A nanobody against a Neisseria transferrin binding protein-like solute binding protein

The site on this Neisseria protein, a transferrin binding protein-like solute binding protein, posed a problem of mixed chemistry. It consisted mainly of β-strands, where hydrophobic side chains sat among glycines, small polar residues and lysines. A binder had to cover the greasy patches while providing partners for any polar groups it cut off from water. All structures and outcomes here were computed, and none was measured.

Target sequence: MTGEQKSYDFVLGDITPTSGSHAVPTSGTATYSGLSLISNIGGGAWSQGTSRFDVDFGRKTINGIVSTSPYTLNLSGNIDGASFNGDKDGISMKGNFYGPNAAELGGVFKGSAIEGDITNFTGSFGAKKQ

Starting nanobody: QVQLVESGGGLVQAGGSLRLSCAASGFTFRYASFHWYRQAPGKEREWVAAILPAFDDTHYADSVKGRFTISRDNAKNTVYLQMNSLKPEDTAVYYCNVLGVIRAGRPEDYWGQGTQVTVSS

Here is the predicted structure of the unmutated complex.
Amino acid sequence: MTGEQKSYDFVLGDITPTSGSHAVPTSGTATYSGLSLISNIGGGAWSQGTSRFDVDFGRKTINGIVSTSPYTLNLSGNIDGASFNGDKDGISMKGNFYGPNAAELGGVFKGSAIEGDITNFTGSFGAKKQ
Amino acid sequence: QVQLVESGGGLVQAGGSLRLSCAASGFTFRYASFHWYRQAPGKEREWVAAILPAFDDTHYADSVKGRFTISRDNAKNTVYLQMNSLKPEDTAVYYCNVLGVIRAGRPEDYWGQGTQVTVSS
């Protein structure tokens, strides 16, 4: 039986504070792993996959990979406080860190083409620090 | 639990307008992907419109572009479908749908009960 709760589903907990002892780190790096969903807009169904993010708190960068068969999507962006966003290679993403010391992250993405196909797609991700 | 409740359907003459509402609860509204679908008697359910609140992004089926507008009110956790210049061909049960809620390691989709729209000549 699969677990009942995930800390990064769409009803996520508290956004990571930007100051204090549990705030978003200002240096160092972390790797996050979790789940993802993707669908063509108007297509009626989601495909589930995985997500992995490399975060550099010192440089304020976040880079991720969302993998669902047959696609692998690269997400890239910058950290602003407890939020992050990016727009690269036709894919936009937005999200937040959650929990103390950026314990988790989650967000959404959208784009209009995958590997030469023309499609409007949207998706989501949630991941925990490793 | 995720709940979606549609309202605002009814009988209207061709050329008229209706506004459908979809009140949502049980998830973080900002990161959801909302869709309207419709199903006419004897037909397959067809997609009508989508809104992606995080991006202020909207999409429409060709058959409704220029006539229908999808929108949201974050304070009320409600998505709307404003339907103008209604045609008899728009007669259908309209459903609100949220896709992509990750729960227990799997996606789930949620549908409302539907609201009837009938457009008379």
């Amino acid at each position: 039986m699969t677990g009942e709760q995930k800390s990064y589903d769409f009803v996520l907990g508290d956004i990571t504070p930007t100051s204090g002892s549990h705030a978003v780190p200002t240096s160092g790096t972390a790797t996050y792993s979790g789940l993802s969903l993707i669908s063509n807009i108007g297509g009626g169904a989601w495909s589930q996959g995985t997500s992995r993010f490399d975060v550099d708190f010192g440089r304020k960068t976040i880079n991720g990979i969302v993998s669902t068969s047959p696609y692998t999507l690269n997400l890239s962006g910058n950290i602003d406080g407890a939020s992050f966003n990016g727009d690269k290679d036709g894919i936009s993403m937005k999200g937040n860190f959650y929990g103390p010391n950026a314990a988790e992250l989650g967000g959404v993405f959208k784009g209009s083409a995958i590997e030469g196909d023309i499609t409007n797609f949207t998706g989501s991700f949630g991941a925990k620090k490793q | 639990q995720v709940q979606l409740v549609e309202s605002g359907g009814g009988l209207v003459q061709a050329g008229g307008s209706l506004r459908l509402s979809c009140a949502a609860s049980g998830f973080t509204f900002r990161y959801a992907s909302f869709h309207w679908y419709r199903q006419a008697p004897g037909k397959e359910r067809e997609w009508v419109a989508a809104i992606l609140p995080a991006f202020d992004d909207t999409h429409y089926a060709d058959s409704v572009k220029g006539r229908f507008t999808i929108s949201r009110d974050n304070a009320k956790n409600t998505v709307y479908l404003q339907m103008n210049s209604l045609k008899p061909e728009d007669t259908a049960v309209y459903y609100c749908n949220v896709l992509g809620v990750i729960r227990a390691g799997r996606p789930e989709d949620y549908w409302g009960q539907g609201t009837q729209v009938t457009v008379s000549s």

Numbering is sequential along each chain and follows no antibody scheme. In the starting model, the binder's CDR1 met the target around Phe10 and Asn96, CDR2 around Lys94 and Lys110, and CDR3 around Leu37 and Trp46. Every swap was made in the binder, on the best design so far.

Trial 1. In simulations of the complex, the variant with valine in place of Tyr31 in CDR1 was predicted to bind less favorably than the starting design. Tyrosine had rested on the target's Phe10 and hydrogen-bonded to Asn96, whereas valine only brushed Ser124. The pose moved, and the binder's Arg103 lost its salt bridge to the target's Asp9. Valine probably lacked both the reach and the polar tip for this position.

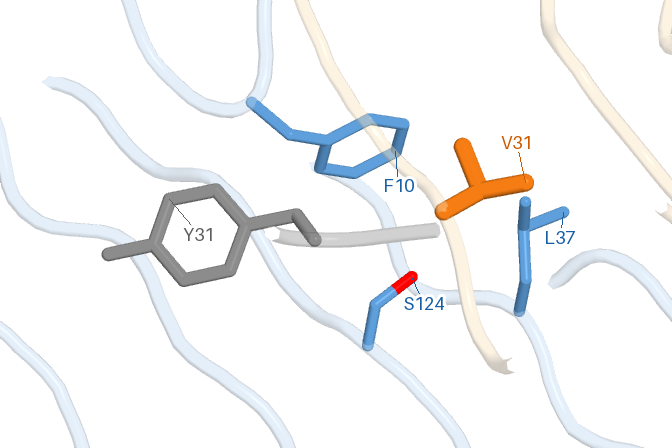
Valine in place of Tyr31 near target Phe10, Leu37 and Ser124, with the old binder laid onto the new pose (old side chain gray, new orange, target blue). Each close-up shows one of several predicted models, with close polar atoms joined by dashes; only those that persist from model to model count as bonds in the text.

Trial 2. Arginine in place of Asp57 in CDR2, with alanine in place of Gly105 in CDR3, made a far weaker binder by the model's reckoning. The variant could not be placed reliably. Aspartate had formed a salt bridge with the target's Lys110, which arginine would be expected to repel. Glycine had only grazed the target, but alanine's effect could not be separated out.

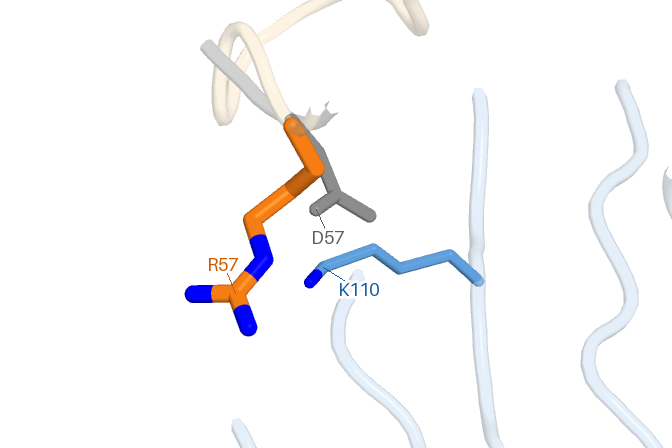
Arginine in place of Asp57 beside target Lys110, with the variant laid onto the earlier pose.

Trial 3. Glutamate in place of Leu99 and valine in place of Ile102, both in CDR3, appeared in this model to leave the nanobody far worse at binding. No dependable pose emerged. Leucine had lain against the target's Trp46, and isoleucine against Tyr8, Leu35, Ser36 and Leu37. Adding charge to this largely hydrophobic patch and trimming its cover could each have hurt.

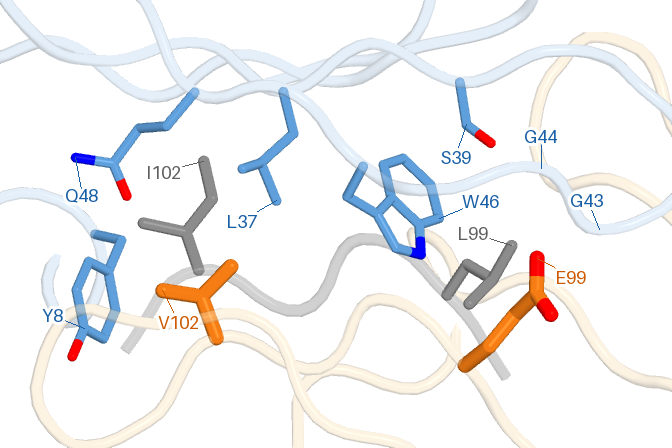
Glutamate in place of Leu99 and valine in place of Ile102, with target Tyr8, Leu37, Trp46 and Gln48.

Trial 4. What arginine in place of Tyr31 did to predicted binding was reduce it greatly. The model found no convincing placement. Arginine has length and can donate hydrogen bonds, but a flexible, charged chain was evidently a poor substitute for the ring against the target's Phe10.

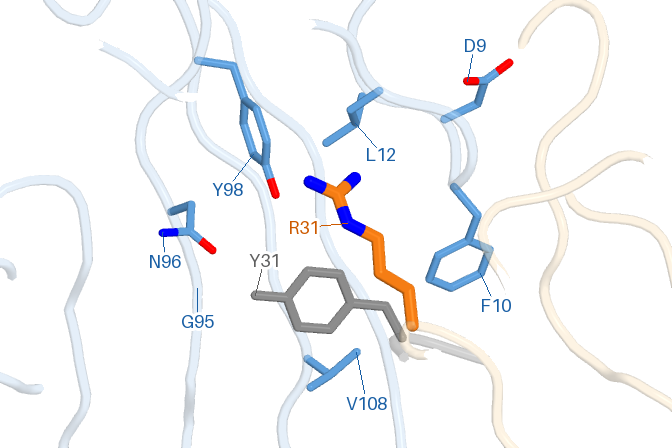
Arginine in place of Tyr31 near target Phe10, Asn96 and Tyr98, with the variant laid onto the earlier pose.

Trial 5. A variant with phenylalanine in place of Tyr31 and aspartate in place of Leu99 was predicted to bind far less favorably. Its pose was also uncertain. Phenylalanine kept the ring but lacked the hydroxyl to bond with the target's Asn96, while aspartate put an acid where leucine had met Trp46. The pairing left the hydroxyl's own value unresolved.

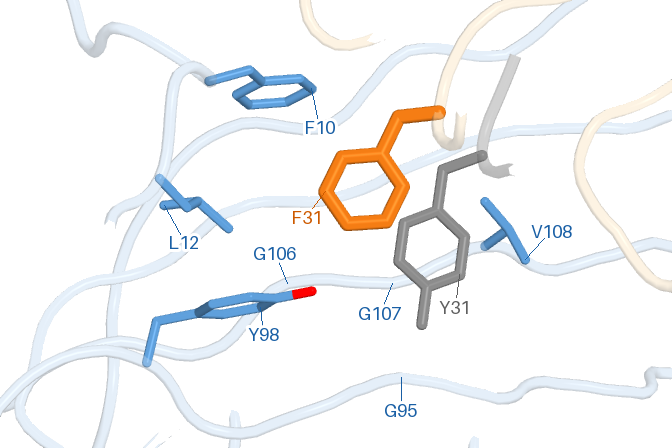
Phenylalanine in place of Tyr31, with target Phe10, Gly95, Tyr98 and Val108.

Trial 6. Asparagine in place of Ser33 in CDR1 and valine in place of Pro107 in CDR3 gave, by the model's reckoning, a stronger binder. Serine had scarcely reached the target's Thr122, and the longer amide hydrogen-bonded to it. Valine kept proline's contact with the target's Gln48 and exchanged Leu37 for Trp46. The pose shifted, bringing the binder's Tyr31 against the target's Gly95 and its Leu99 against Leu37, although the Arg103 salt bridge broke. Both swaps were carried forward.

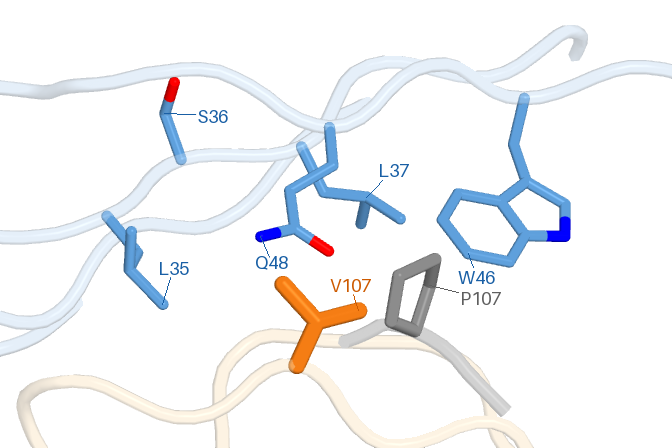
Valine in place of Pro107, with target Leu35, Leu37, Trp46 and Gln48.

Trial 7. In this model, glutamate in place of Asn33 appeared to leave the binder worse at binding. It kept a hydrogen bond to the target's Thr122, pressed against that residue and added a bond to Ser39. The extra contacts may not have repaid the cost of fitting a longer side chain and stripping water from its charge.

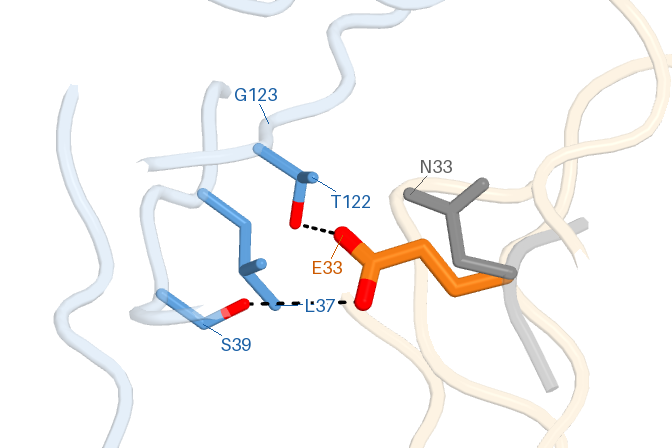
Glutamate in place of Asn33, with target Ser39 and Thr122.

Trial 8. Leucine in place of Ala50 and isoleucine in place of Leu52, both in CDR2, improved predicted binding. Leucine settled against the target's Ile41, which alanine had hardly reached. Isoleucine stayed on the target's Thr122 but eased off Lys110, and the binder's Asp109 gained a hydrogen bond to the target's Trp46. Fuller hydrophobic cover of Ile41 was a plausible reason, though neither swap was tested alone. Both were kept.

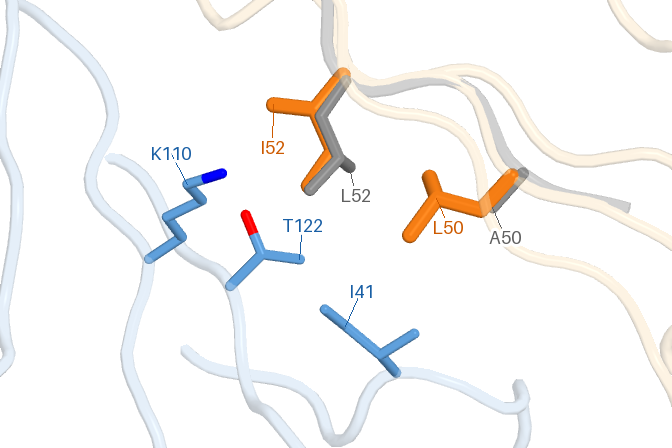
Leucine in place of Ala50 and isoleucine in place of Leu52, with target Ile41, Lys110 and Thr122.

Trial 9. With asparagine in place of Asp57 and tyrosine in place of Leu99, the nanobody was computed to bind far less favorably than the best design so far. Asparagine still touched the target's Lys110 but could not form the salt bridge. Tyrosine met the target's Leu37 and Trp46 as leucine had, while the binder's Val107 moved from Trp46 to Leu37. Lost charge pairing or added bulk may have outweighed new hydrogen bonds from CDR1.

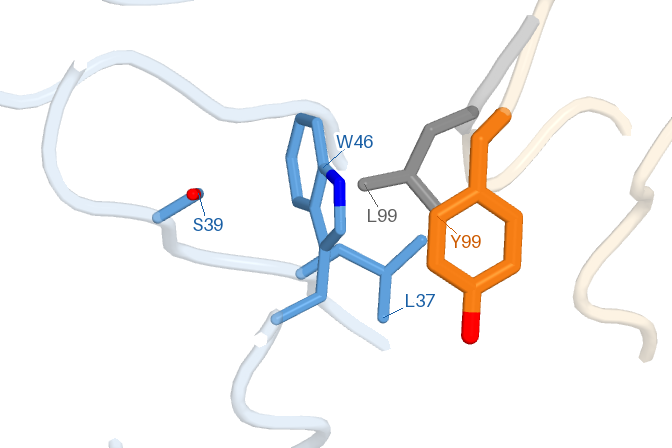
Tyrosine in place of Leu99, with target Leu37, Ser39 and Trp46.

Trial 10. Serine in place of Gly100 and histidine in place of Arg103, both in CDR3, made a stronger binder by the model's reckoning. Serine, like glycine, only skimmed the target's Leu37 and Ser124. Arginine, already without its salt bridge, had made glancing contacts, whereas histidine lay against the target's Leu12, a surface plausibly better suited to a compact ring. The binder's Ala104 also met the target's Glu104. The pair was carried forward.

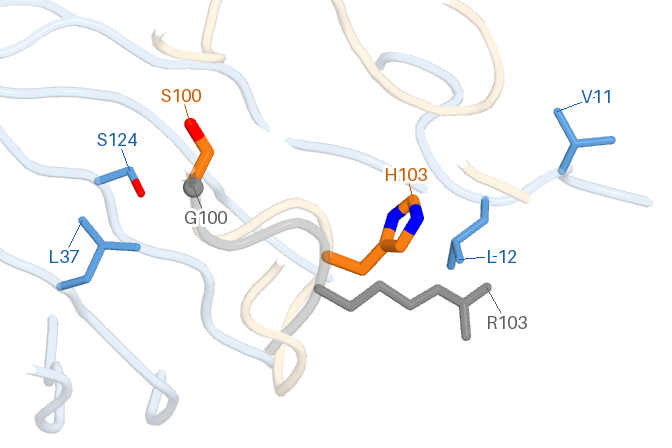
Serine in place of Gly100 and histidine in place of Arg103, with target Leu12, Leu37 and Ser124.

Trial 11. Tryptophan in place of His59 in CDR2, with aspartate in place of Ser100, appeared to leave the modelled binder worse at binding. Tryptophan added the target's Asn120 to the existing Ile41 contact, and aspartate hydrogen-bonded to Ser124. However, hydrogen bonds from the binder's Tyr31 and Asp109 to the target's Gly95 backbone and Trp46, respectively, disappeared. The local gains seemed to come at the expense of the wider fit.

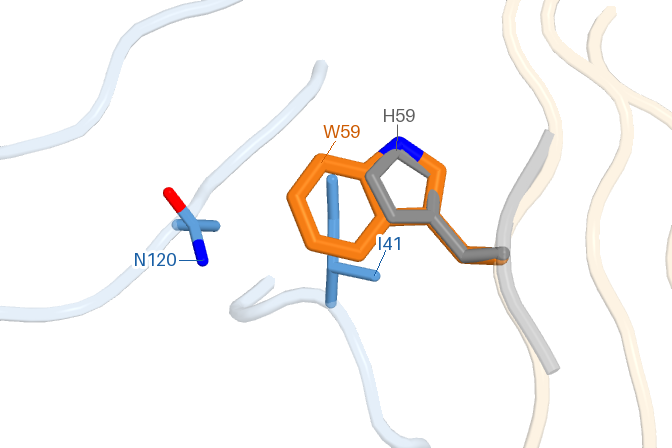
Tryptophan in place of His59, with target Ile41 and Asn120.

Trial 12. What valine in place of Thr28 in CDR1 and serine in place of Gly105 did to predicted binding was essentially nothing. Valine made firmer contact with the target's Tyr98, serine stayed marginal near Leu35, and the binder's Ala104 left the target's Glu104. The small changes may have cancelled, and neither swap was kept.

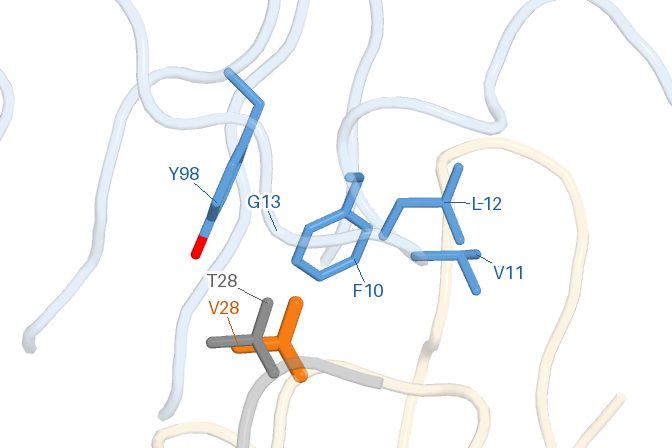
Valine in place of Thr28, with target Leu12, Gly13 and Tyr98.

Trial 13. The variant combining arginine in place of Tyr31 with glutamine in place of Asn33 was predicted to bind far less favorably. Tyrosine had by then nestled among the target's Lys94, Gly95, Asn96, Tyr98, Gly107 and Val108, hydrogen-bonding to Asn96 and the Gly95 backbone. Arginine lost those bonds and met only Tyr98 and Gly106, consistent with its poor showing alone. Glutamine lost the bond to the target's Thr122, and the binder's His103 left Leu12.

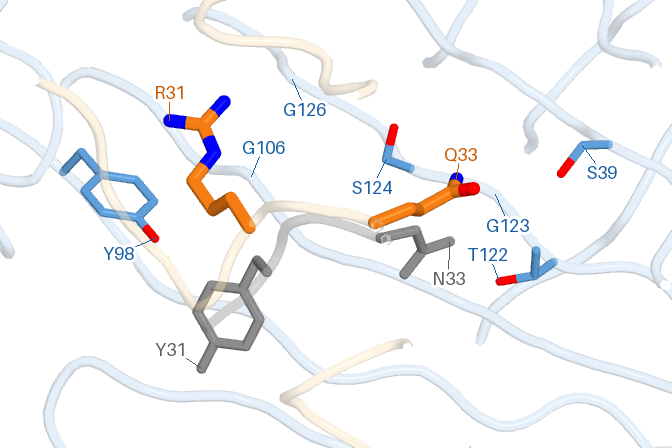
Arginine in place of Tyr31 and glutamine in place of Asn33, with target Tyr98, Gly106 and Thr122.

Trial 14. By the model's reckoning, valine in place of Pro53 in CDR2 made a stronger binder. Neither residue touched the target consistently, and the binder's Ala104 lost contact with the target's Glu104, so the contacts did not explain the gain. Removing proline's ring may have relaxed the loop. Valine was retained.

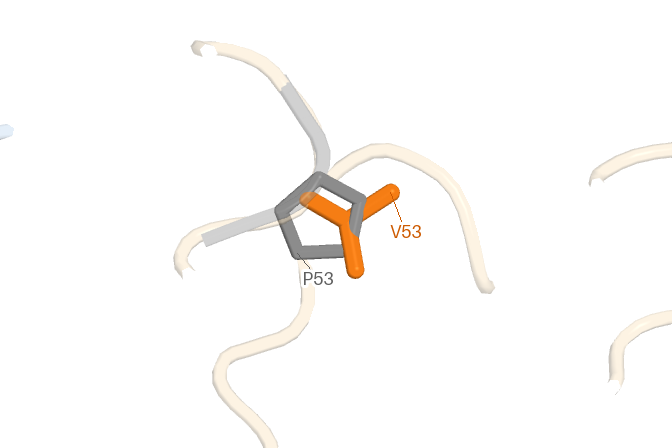
Valine in place of Pro53, with no target residue close enough to draw.

Trial 15. In this model, aspartate in place of Val101 in CDR3 appeared to leave the binder far worse at binding. Valine had fitted among the target's Leu35, Ser36, Leu37, Ser124 and Phe125, with its backbone hydrogen-bonded to Ser124. Aspartate met only the target's Gly107 in a shifted pose, and the binder's Asp109 lost its bond to Trp46. This largely nonpolar niche probably could not accommodate a charge.

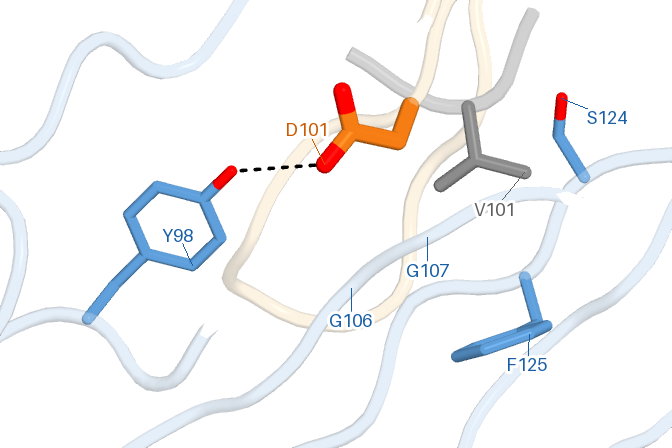
Aspartate in place of Val101 near target Gly107, Ser124 and Phe125, with the old binder laid onto the new pose.

Trial 16. Tyrosine in place of Leu50 and isoleucine in place of Val107 sharply reduced predicted binding. Tyrosine still met the target's Ile41, but isoleucine traded Trp46 for Leu37. The binder's Asp109 also left Trp46, its framework Tyr37 lost a hydrogen bond to the target's Gly44 backbone, and its Arg30 approached the like-charged Lys94. Either larger side chain might have disturbed a close fit.

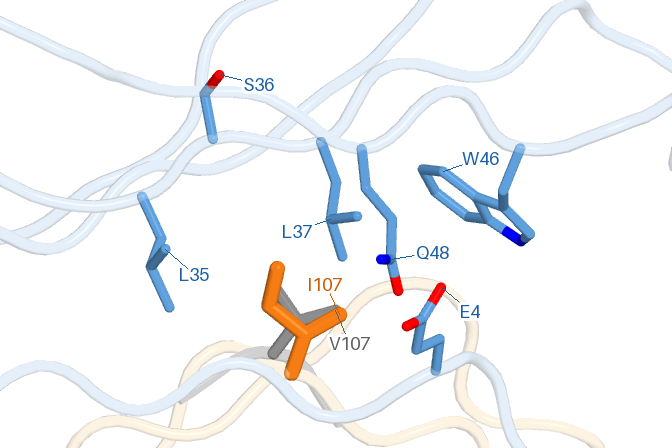
Isoleucine in place of Val107, with target Leu35, Leu37, Trp46 and Gln48.

Trial 17. With leucine in place of Ile52 and proline in place of Phe55 in CDR2, modelled binding was far less favorable. No trustworthy pose was found. Phenylalanine had spanned the target's Ser92 to Lys94 and Val108 to Lys110, a breadth proline could not cover. Leucine had been tolerated in earlier designs, making proline the likelier cause.

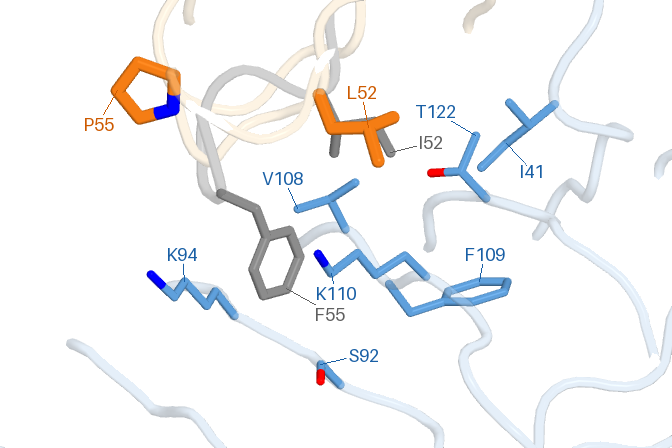
Leucine in place of Ile52 and proline in place of Phe55 near target Lys94, Val108 and Lys110, with the variant laid onto the earlier pose.

Trial 18. Leucine in place of Thr28 and arginine in place of Ala104 in CDR3 made a weaker binder by the model's reckoning. Leucine reached the target's Tyr98. Arginine gave up alanine's contacts with the target's Ala127 and Lys128 for a salt bridge and backbone hydrogen bond to Glu104. The pose shifted and the binder's Asp109 left Trp46, which may have cost more than the charge pair supplied.

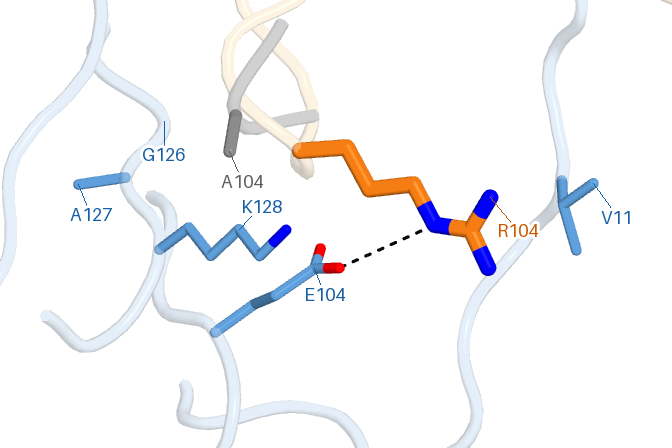
Arginine in place of Ala104, with target Glu104, Ala127 and Lys128.

The best design overall came from trial 14, carrying Asn33, Leu50, Ile52, Val53, Ser100, His103 and Val107 as its changes. It was predicted to bind far better than the start, with a confidently modelled interface.

Final nanobody: QVQLVESGGGLVQAGGSLRLSCAASGFTFRYANFHWYRQAPGKEREWVALIIVAFDDTHYADSVKGRFTISRDNAKNTVYLQMNSLKPEDTAVYYCNVLSVIHAGRVEDYWGQGTQVTVSS

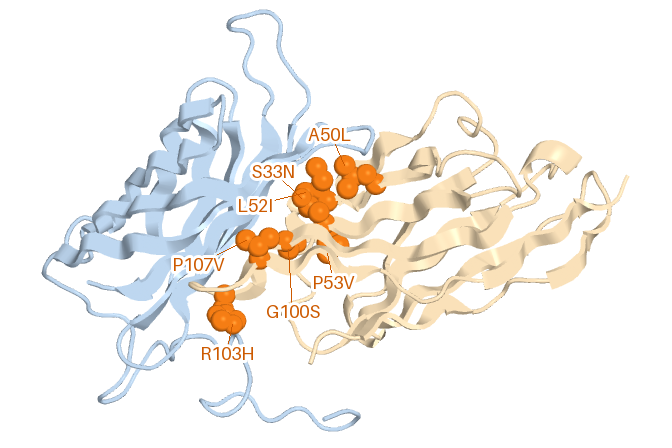
The final complex, with the target pale blue, the binder pale orange and side chains that differ from the start as orange spheres.

The predictions favored aromatic cover on the target's strands, from the binder's Tyr31 around Gly95 and Asn96 and its Phe55 between Lys94 and Lys110. They also favored modest aliphatic side chains: binder Leu99, Val101 and Val107 over the target's Leu35, Leu37 and Trp46, Leu50 against Ile41, and Ile52 against Thr122. The preferred polar partners were short, with binder Asn33 bonding to the target's Thr122, Asp57 pairing with Lys110, and Asp109 bonding to Trp46. Single swaps supported Tyr31, Asn33, Val53 and Val101 most directly, while the other preferences rested on paired swaps or contacts.

The models disfavored acids in the hydrophobic patch, loss of the ring at binder position 31 or 55, and loss of the negative charge facing the target's Lys110. Extra bulk or new polar bonds were also poor bargains when they came with lost contacts elsewhere, particularly around the target's Trp46.